Point mutations in a minibinder against integration host factor subunit alpha

Target, integration host factor subunit alpha from Bacteria: MTVLKTLTKADLAERLSEVYGFNKREAKLMVEAFFEEIRATLASGEQVKLSGFGNFELRDKNPRPGRNPRTGEAVPIEARRVVTFKPGQKLRTRVDNHGRDSD
Starting minibinder, 76 residues: GKEEIKAEFEAVYEKSKKAKTAKERKAVINGFLKLLVQLVKDHIPEFAFSVKKQPMSDINGAEEAEEIVNEVFGLQ

In silico complex, binder last:
Amino acid sequence: MTVLKTLTKADLAERLSEVYGFNKREAKLMVEAFFEEIRATLASGEQVKLSGFGNFELRDKNPRPGRNPRTGEAVPIEARRVVTFKPGQKLRTRVDNHGRDSD
Amino acid sequence: GKEEIKAEFEAVYEKSKKAKTAKERKAVINGFLKLLVQLVKDHIPEFAFSVKKQPMSDINGAEEAEEIVNEVFGLQ
């Protein structure tokens, strides 16, 4: 059984350096810039579409009644914004199949 | 070839330093994504394993947005 590795920003940077010839510092900065732009867009309240990969979708959750279980006092649940990542079909298929290849 | 792709990465990176509006940021993201897809296709079967089924997080600020992005891409 092969142990799966977590991909890191450093791994992406190393691959950029190996494949395209960026020095390690340049590659790291570019990888960080990519993820920072995604984070900034989501924080500003905008969706992010990664074509061929998946979408970061935003949904607003309405306030709703809640209750303090200790006192029974009503404690409303605040409105919030939730991000959900929806993998595209191609990515979902790859993830489903690859995780079972040792079976 | 590779020199053209390297130059395009550099150009997108310079644009990222100036991006302020959501439209500008999305254009930068799309530019990076186009270039990284070739790298990802060739080198990231492991990346496909890090994507969890429909992760969710509250995003009321930059730290929460960072958390969901890190979770989706399997970053540490």
């Amino acid at each position: 059984m092969t142990v799966l590795k977590t991909l890191t920003k450093a791994d992406l940077a190393e691959r950029l350096s190996e494949v395209y010839g960026f020095n390690k510092r340049e590659a790291k900065l570019m990888v960080e810039a990519f993820f920072e732009e995604i984070r900034a867009t989501l924080a500003s309240g905008e969706q992010v579409k990664l074509s061929g990969f998946g979408n970061f979708e935003l949904r607003d959750k309405n306030p709703r009644p809640g209750r303090n279980p200790r006192t029974g006092e009503a404690v409303p649940i605040e409105a919030r914004r939730v991000v959900t990542f929806k993998p595209g079909q191609k990515l979902r298929t790859r993830v489903d199949n690859h995780g079972r290849d040792s079976d | 070839g590779k020199e053209e792709i390297k130059a395009e990465f550099e150009a997108v990176y310079e644009k990222s330093k100036k991006a302020k509006t959501a439209k500008e940021r999305k254009a930068v993201i799309n530019g990076f994504l186009k270039l990284l897809v070739q790298l990802v296709k060739d080198h990231i079967p492991e990346f496909a394993f890090s994507v969890k089924k429909q992760p969710m997080s509250d995003i009321n600020g930059a730290e929460e947005a960072e958390e969901i992005v890190n979770e989706v891409f399997g970053l540490q």

Integration host factor is a bacterial protein that binds and bends DNA. The site on its alpha subunit combined greasy and charged surfaces. Nonpolar target residues such as L16, F34, F35, L50, F53, F56 and F85 formed much of its floor, and charged ones, including R15, E37, R39, E46 and R94, lay among them. The binder was a bundle of four helices. In the starting design, F9 and Y13 on helix 1 met the target around Y20, F22 and M30, helix 2 ran along F34 and E37, and helices 3 and 4 reached toward F53, F56 and F85.

Every structure and binding outcome described here was computed by a structure prediction model; none was measured. Each variant was built on the template, meaning the best design so far, and replaced it only when predicted to bind better.

1. The first variant carried F47Y on helix 3 of the binder. In the template, F47 sat against L7 and F53 of the target. Looking at F47Y, the predicted binding verdict was neutral, and the template was kept. Y47 still touched L7 and added K5 and T6, but it lost F53. The added hydroxyl probably suited the more polar neighbors while giving up a purely nonpolar contact, a trade with no clear net gain.

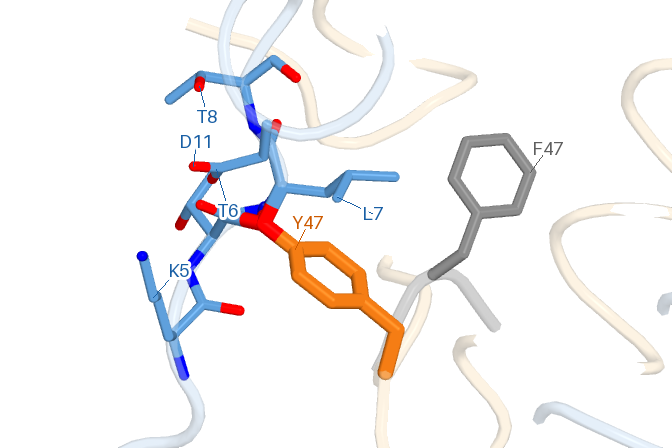
Close-up of F47Y with the old binder laid onto the new pose: the old side chain is gray, the new one orange, and target residues K5, T6, L7, T8 and D11 are blue. Only one of the repeated predictions is pictured each time, with dashes for its possible hydrogen bonds; the text counts only contacts that most of the models share.

2. Two mutations were made together, L33F on helix 2 and H43D in the loop after it. L33 had rested on F34 and L50 of the target, and H43 on R15 and V19. In silico, the L33F + H43D variant's affinity improved over the running best, and both mutations entered the template. F33 kept its two contacts and added F53, while D43 formed a salt bridge with R15 and touched L7. A larger aromatic ring among nonpolar residues and a negative charge beside an arginine are both plausible reasons, but the pair was never separated.

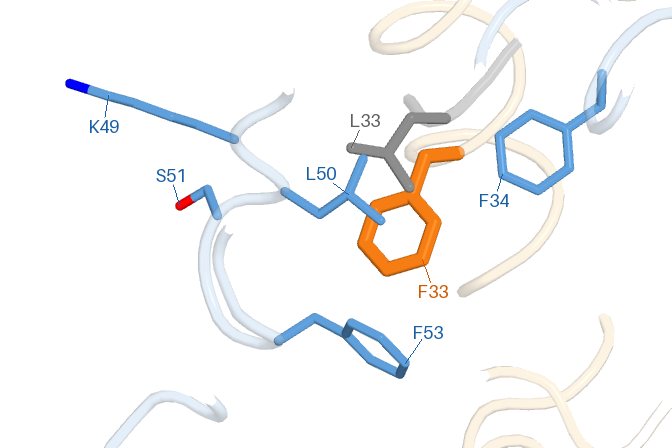
Close-up of L33F, with target residues F34, K49, L50, S51 and F53.

3. Next came N70F on helix 4, where N70 had only grazed R39 of the target. With N70F, the binder was expected to bind just as tightly as the template, which stayed unchanged. The modelled pose shifted, yet F70 found no lasting target contact. I68 gained F85, while V40 and D43 both lost L7 and the K41 backbone lost its hydrogen bond to R94. The new ring probably added bulk without finding a nonpolar partner.

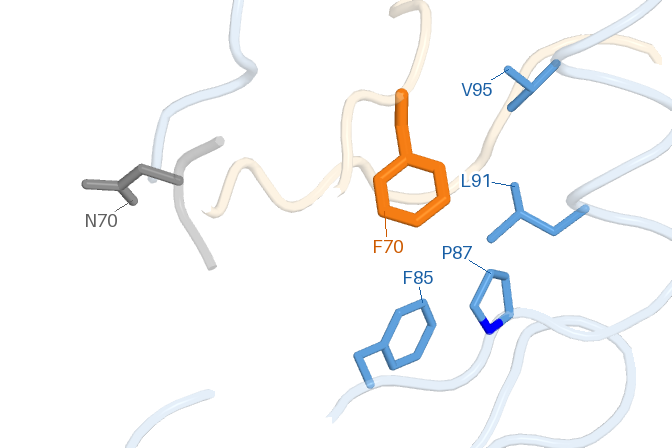
Close-up of N70F with the old binder laid onto the new pose, showing target residues F85, P87, L91 and V95.

4. F9I changed a helix 1 residue that had nestled among L16, Y20, F22 and M30 of the target. Note: F9I was expected to leave the complex with the target unchanged, so F9 remained in the template. I9 kept Y20, F22 and M30 but no longer reached L16, which the binder's L36 now touched instead. Isoleucine is smaller than phenylalanine but still nonpolar, which may be why the site tolerated it.

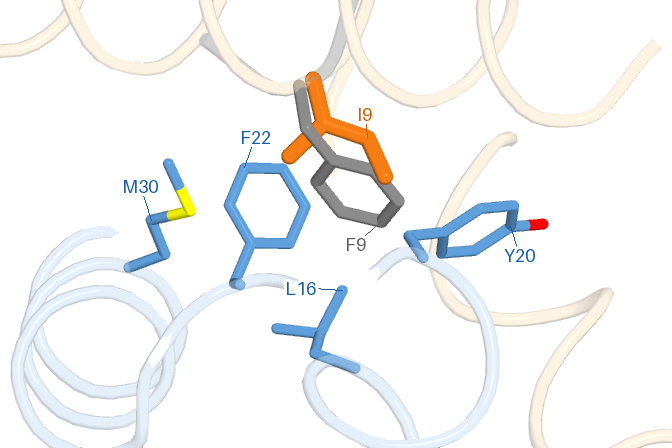
Close-up of F9I, with target residues L16, Y20, F22 and M30.

5. G74Q gave a side chain to a glycine in the C-terminal loop that had brushed T6 and L7 of the target. Looking at G74Q, the predicted binding verdict was neutral, and the glycine was retained. Q74 made the same glancing contacts and nothing firmer. Elsewhere, R25 exchanged its contact with A40 for a hydrogen bond to S44. The longer polar side chain apparently found no partner of its own.

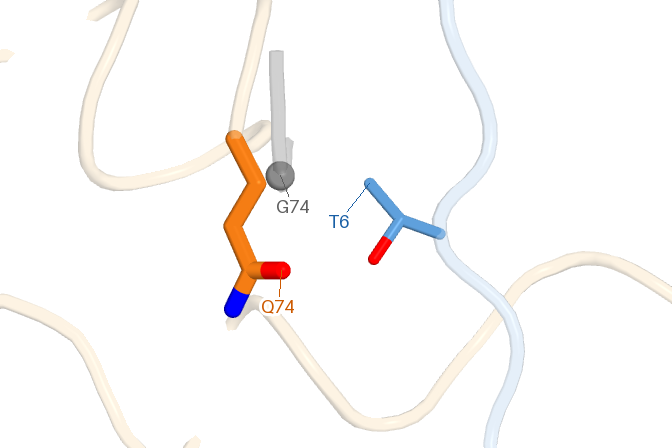
Close-up of G74Q, with target residue T6.

6. F47Y was tried again, now on the template containing F33 and D43. F47 still lay against L7 and F53 of the target. In silico, the F47Y variant's affinity was on par with the running best, and F47 stayed. Y47 held L7 but not F53, and several neighbors loosened: V40 and D43 left L7, and E46 left L4. As before, the extra hydroxyl probably offered little to a nonpolar neighbor such as F53, though the lost contacts did not register as a predicted loss of binding.

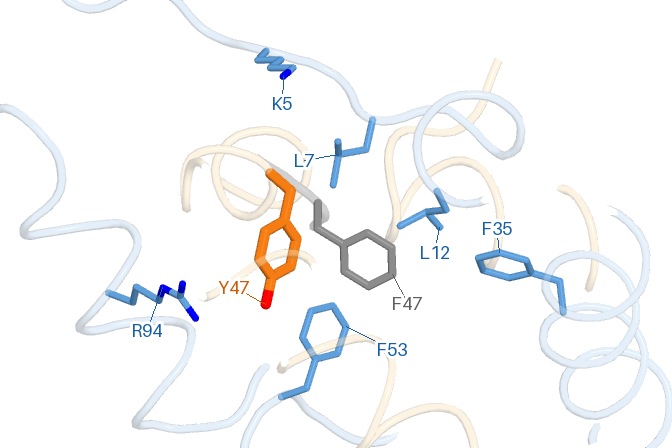
Close-up of F47Y on the later template, with target residues K5, L7, L12, F35, F53 and R94.

7. This variant joined K6Q on helix 1 with A19V in the following loop. K6 had lain along Y20 and F22 of the target, and A19 had only skimmed E37. With K6Q + A19V, the binder was expected to bind less tightly, and neither mutation was kept. Q6 held both contacts and gained a hydrogen bond to the backbone of Y20, V19 touched E37 no more firmly than alanine had, and V28 lost E37. The contacts do not clearly explain the decline, and it cannot be assigned to either mutation.

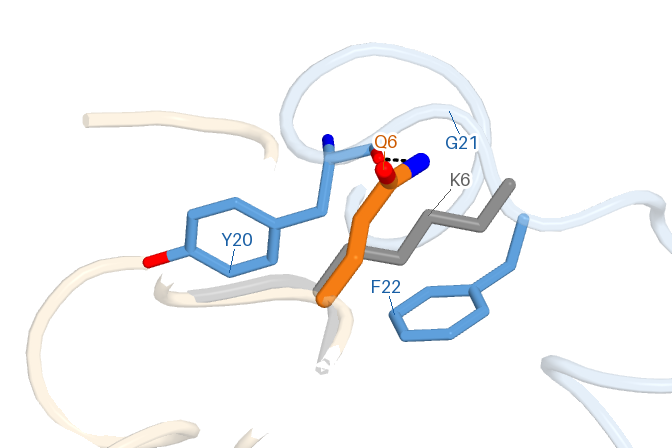
Close-up of K6Q, with target residues Y20, G21 and F22.

8. K52I replaced a helix 3 lysine that had made no steady contact with the target. Note: K52I was expected to strengthen the complex with the target, and by a large margin, so I52 joined the template. The pose shifted, and I52 came to rest on F56 and F85. F33 also gained S51, R25 moved from A40 to E37, and the backbone hydrogen bond to R15 passed from L39 to V40. The likely reason is that a nonpolar side chain suits two phenylalanines better than a charged one does, although the shift in pose may have contributed.

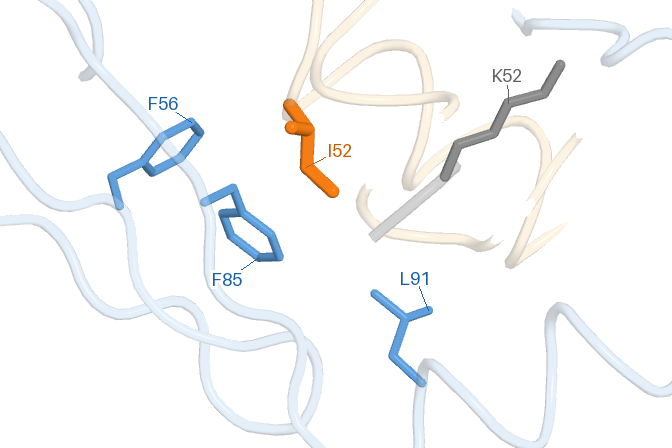
Close-up of K52I with the old binder laid onto the new pose, showing target residues F56, F85 and L91.

9. E63D shortened an acidic side chain on helix 4 that had no steady target contact. Looking at E63D, the predicted binding verdict was neutral, and E63 was kept. D63 made no steady contact either, and the only recorded change was the loss of the V40 backbone hydrogen bond to R15. Since the charge was preserved at a position away from the target, little effect would be expected.

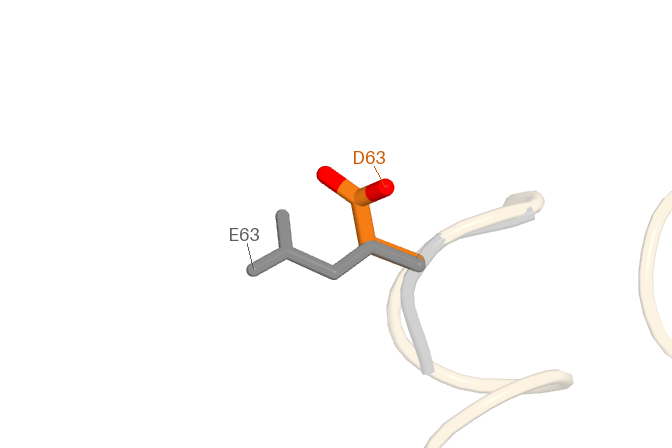
Close-up of E63D, where no target residue lies close enough to be drawn.

10. A22P at helix 2 was combined with I68V on helix 4. A22 had touched E46 of the target, and I68 had lightly brushed V83 and T84. In silico, the A22P + I68V variant's affinity was on par with the running best, leaving the template as it was. P22 kept E46, whereas V68, one carbon smaller, made no steady contact. K53 gained T6 and D43 lost L7. Neither position seemed to supply much binding through its side chain.

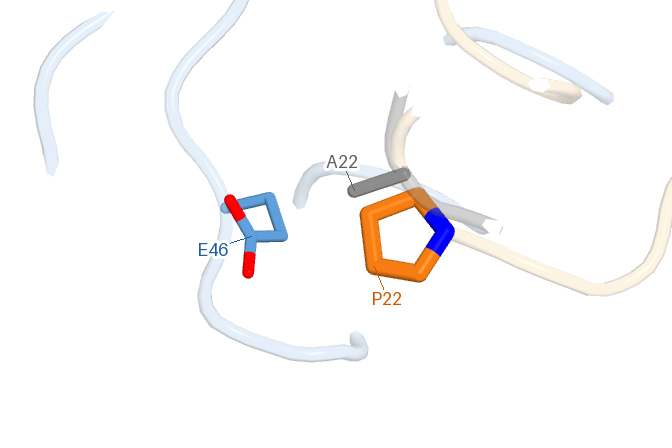
Close-up of A22P, with target residue E46.

11. F49Y on helix 3 was paired with V72L on helix 4. F49 had sat on L4 and V95 of the target; V72 had touched P87, and its backbone had hydrogen-bonded to R92. With F49Y + V72L, the binder was expected to bind just as tightly, and neither mutation was carried forward. Y49 kept L4 and exchanged V95 for T6, while L72 added F85 but lost the hydrogen bond. F73 gained L4 and left P87, P45 left R94, and E46 left H98. Gains and losses may simply have offset each other.

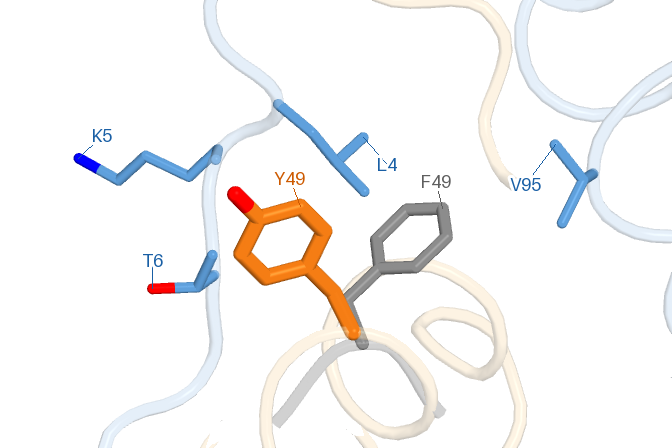
Close-up of F49Y, with target residues L4, K5, T6 and V95.

12. I68V was then made alone, at the helix 4 position that had grazed V83 and T84 of the target. Note: I68V was expected to leave the complex with the target unchanged, and I68 stayed. V68 again had no steady contact. The K41 backbone gained a hydrogen bond to R94, while D43 lost L7. Trimming a side chain that contributed only a light touch probably cost little.

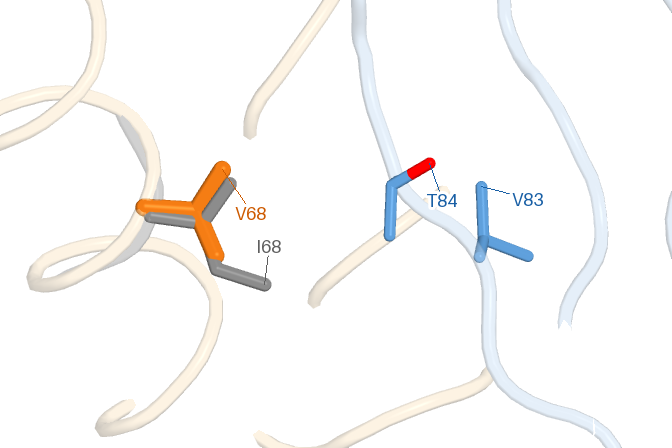
Close-up of I68V, with target residues V83 and T84.

13. V72L was also tested alone, with V72 starting from its contact with P87 of the target and its backbone hydrogen bond to R92. Looking at V72L, the predicted binding verdict was neutral, so V72 was retained. L72 kept both interactions and added F85. The longer nonpolar side chain fits that neighborhood, but the additional contact brought no predicted gain.

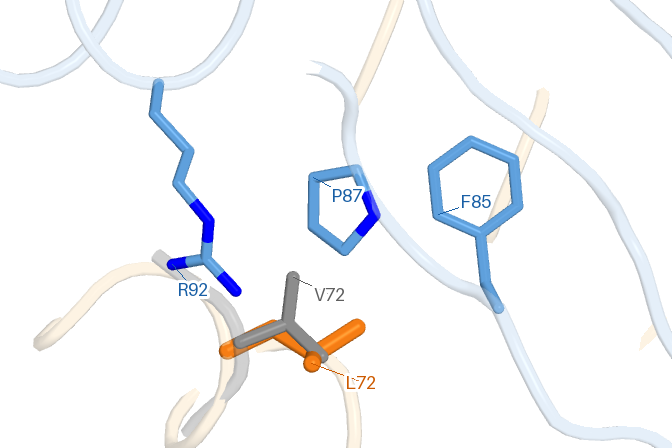
Close-up of V72L, with target residues F85, P87 and R92.

14. V12T on helix 1 accompanied A22P on helix 2. V12 had no steady target contact, and A22 touched E46. In silico, the V12T + A22P variant's affinity was on par with the running best, and the template did not change. T12 remained without a steady contact, P22 stayed on E46, and R25 gained A40. With the direct contacts at both positions preserved, a neutral result is unsurprising.

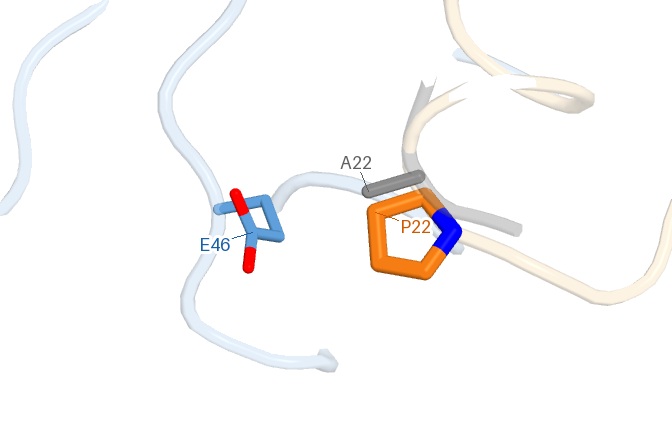
Close-up of A22P in the variant that also carried V12T, with target residue E46.

15. R25Q on helix 2 was joined by F49L on helix 3. R25 had lain against E37 of the target, and F49 against L4 and V95. With R25Q + F49L, the binder was expected to bind just as tightly, and both original residues were kept. Q25 stayed on E37 and added a hydrogen bond to it, which may have made up for the lost positive charge. L49 held L4 and took up T6 in place of V95, and the V40 backbone lost its hydrogen bond to R15.

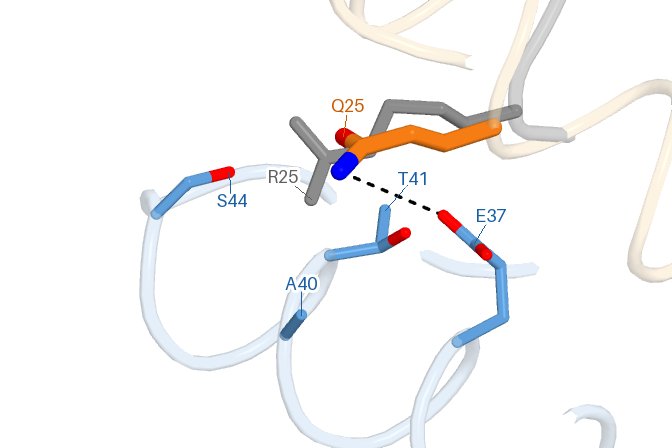
Close-up of R25Q, with target residues E37, A40, T41 and S44.

16. F49Y was finally made by itself, at the helix 3 position resting on L4 and V95 of the target. Note: F49Y was expected to leave the complex with the target unchanged, and F49 remained. Y49 again kept L4 and moved from V95 to T6. M56 gained F56 and F85, while F73 lost P87 and L91. Tyrosine's hydroxyl probably tolerates the polar T6 well, but that exchange brought no predicted advantage.

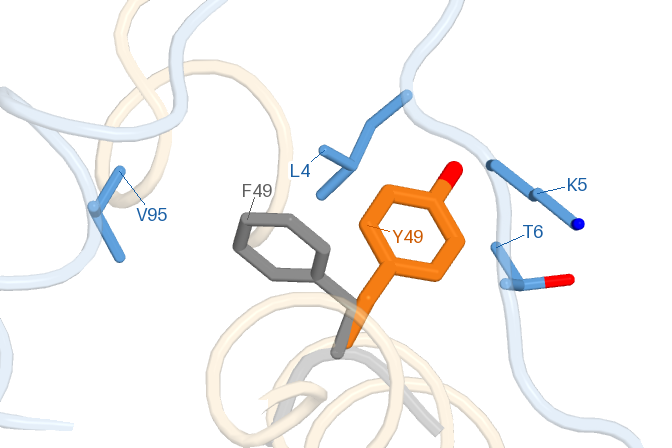
Close-up of F49Y made alone, with target residues L4, K5, T6 and V95.

The best design overall was therefore the starting binder with L33F, H43D and K52I, and its predicted binding was far better than that of the starting design.

Final design: GKEEIKAEFEAVYEKSKKAKTAKERKAVINGFFKLLVQLVKDDIPEFAFSVIKQPMSDINGAEEAEEIVNEVFGLQ

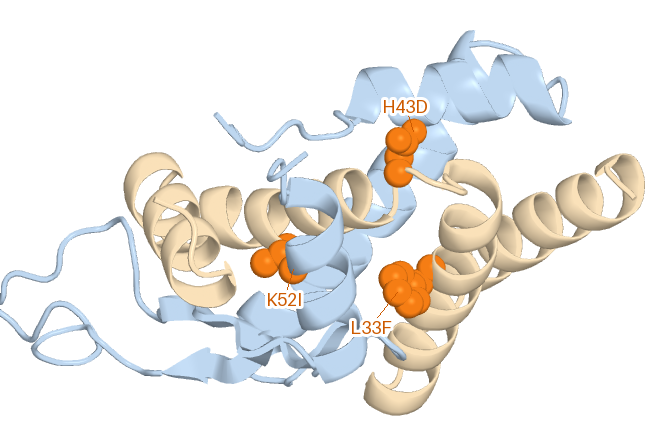
The whole final complex, with the target pale blue, the binder pale orange, and the side chains that differ from the start shown as orange spheres.

Taken together, the predictions favor a binder that presents nonpolar side chains to this target's nonpolar floor and places charge only where an opposite charge waits. The clearest case is position 52, where isoleucine against F56 and F85 was strongly preferred to lysine. At position 33, a phenylalanine reaching F34, L50 and F53 is favored, and at position 43 an aspartate facing R15, though these two were only tested together and their shares are unknown.

Other contact positions were more forgiving. Position 9 accepted phenylalanine or isoleucine near Y20 and F22, position 47 phenylalanine or tyrosine on L7, and position 72 valine or leucine on P87. Position 49 accepted phenylalanine or tyrosine on L4, and leucine too when combined with R25Q. On helix 2, K26 also formed a salt bridge with E46 in the final model, but that residue was never varied.

The predictions advise against leaving a lysine at position 52, beside the phenylalanines, and against the K6Q + A19V pair, whose fault could not be traced to one member. They also give little reason to expect gains from adding bulk at position 70 or 74, where the new side chains found no firm contact. A new contact by itself was not a reliable sign of tighter predicted binding, as V72L showed.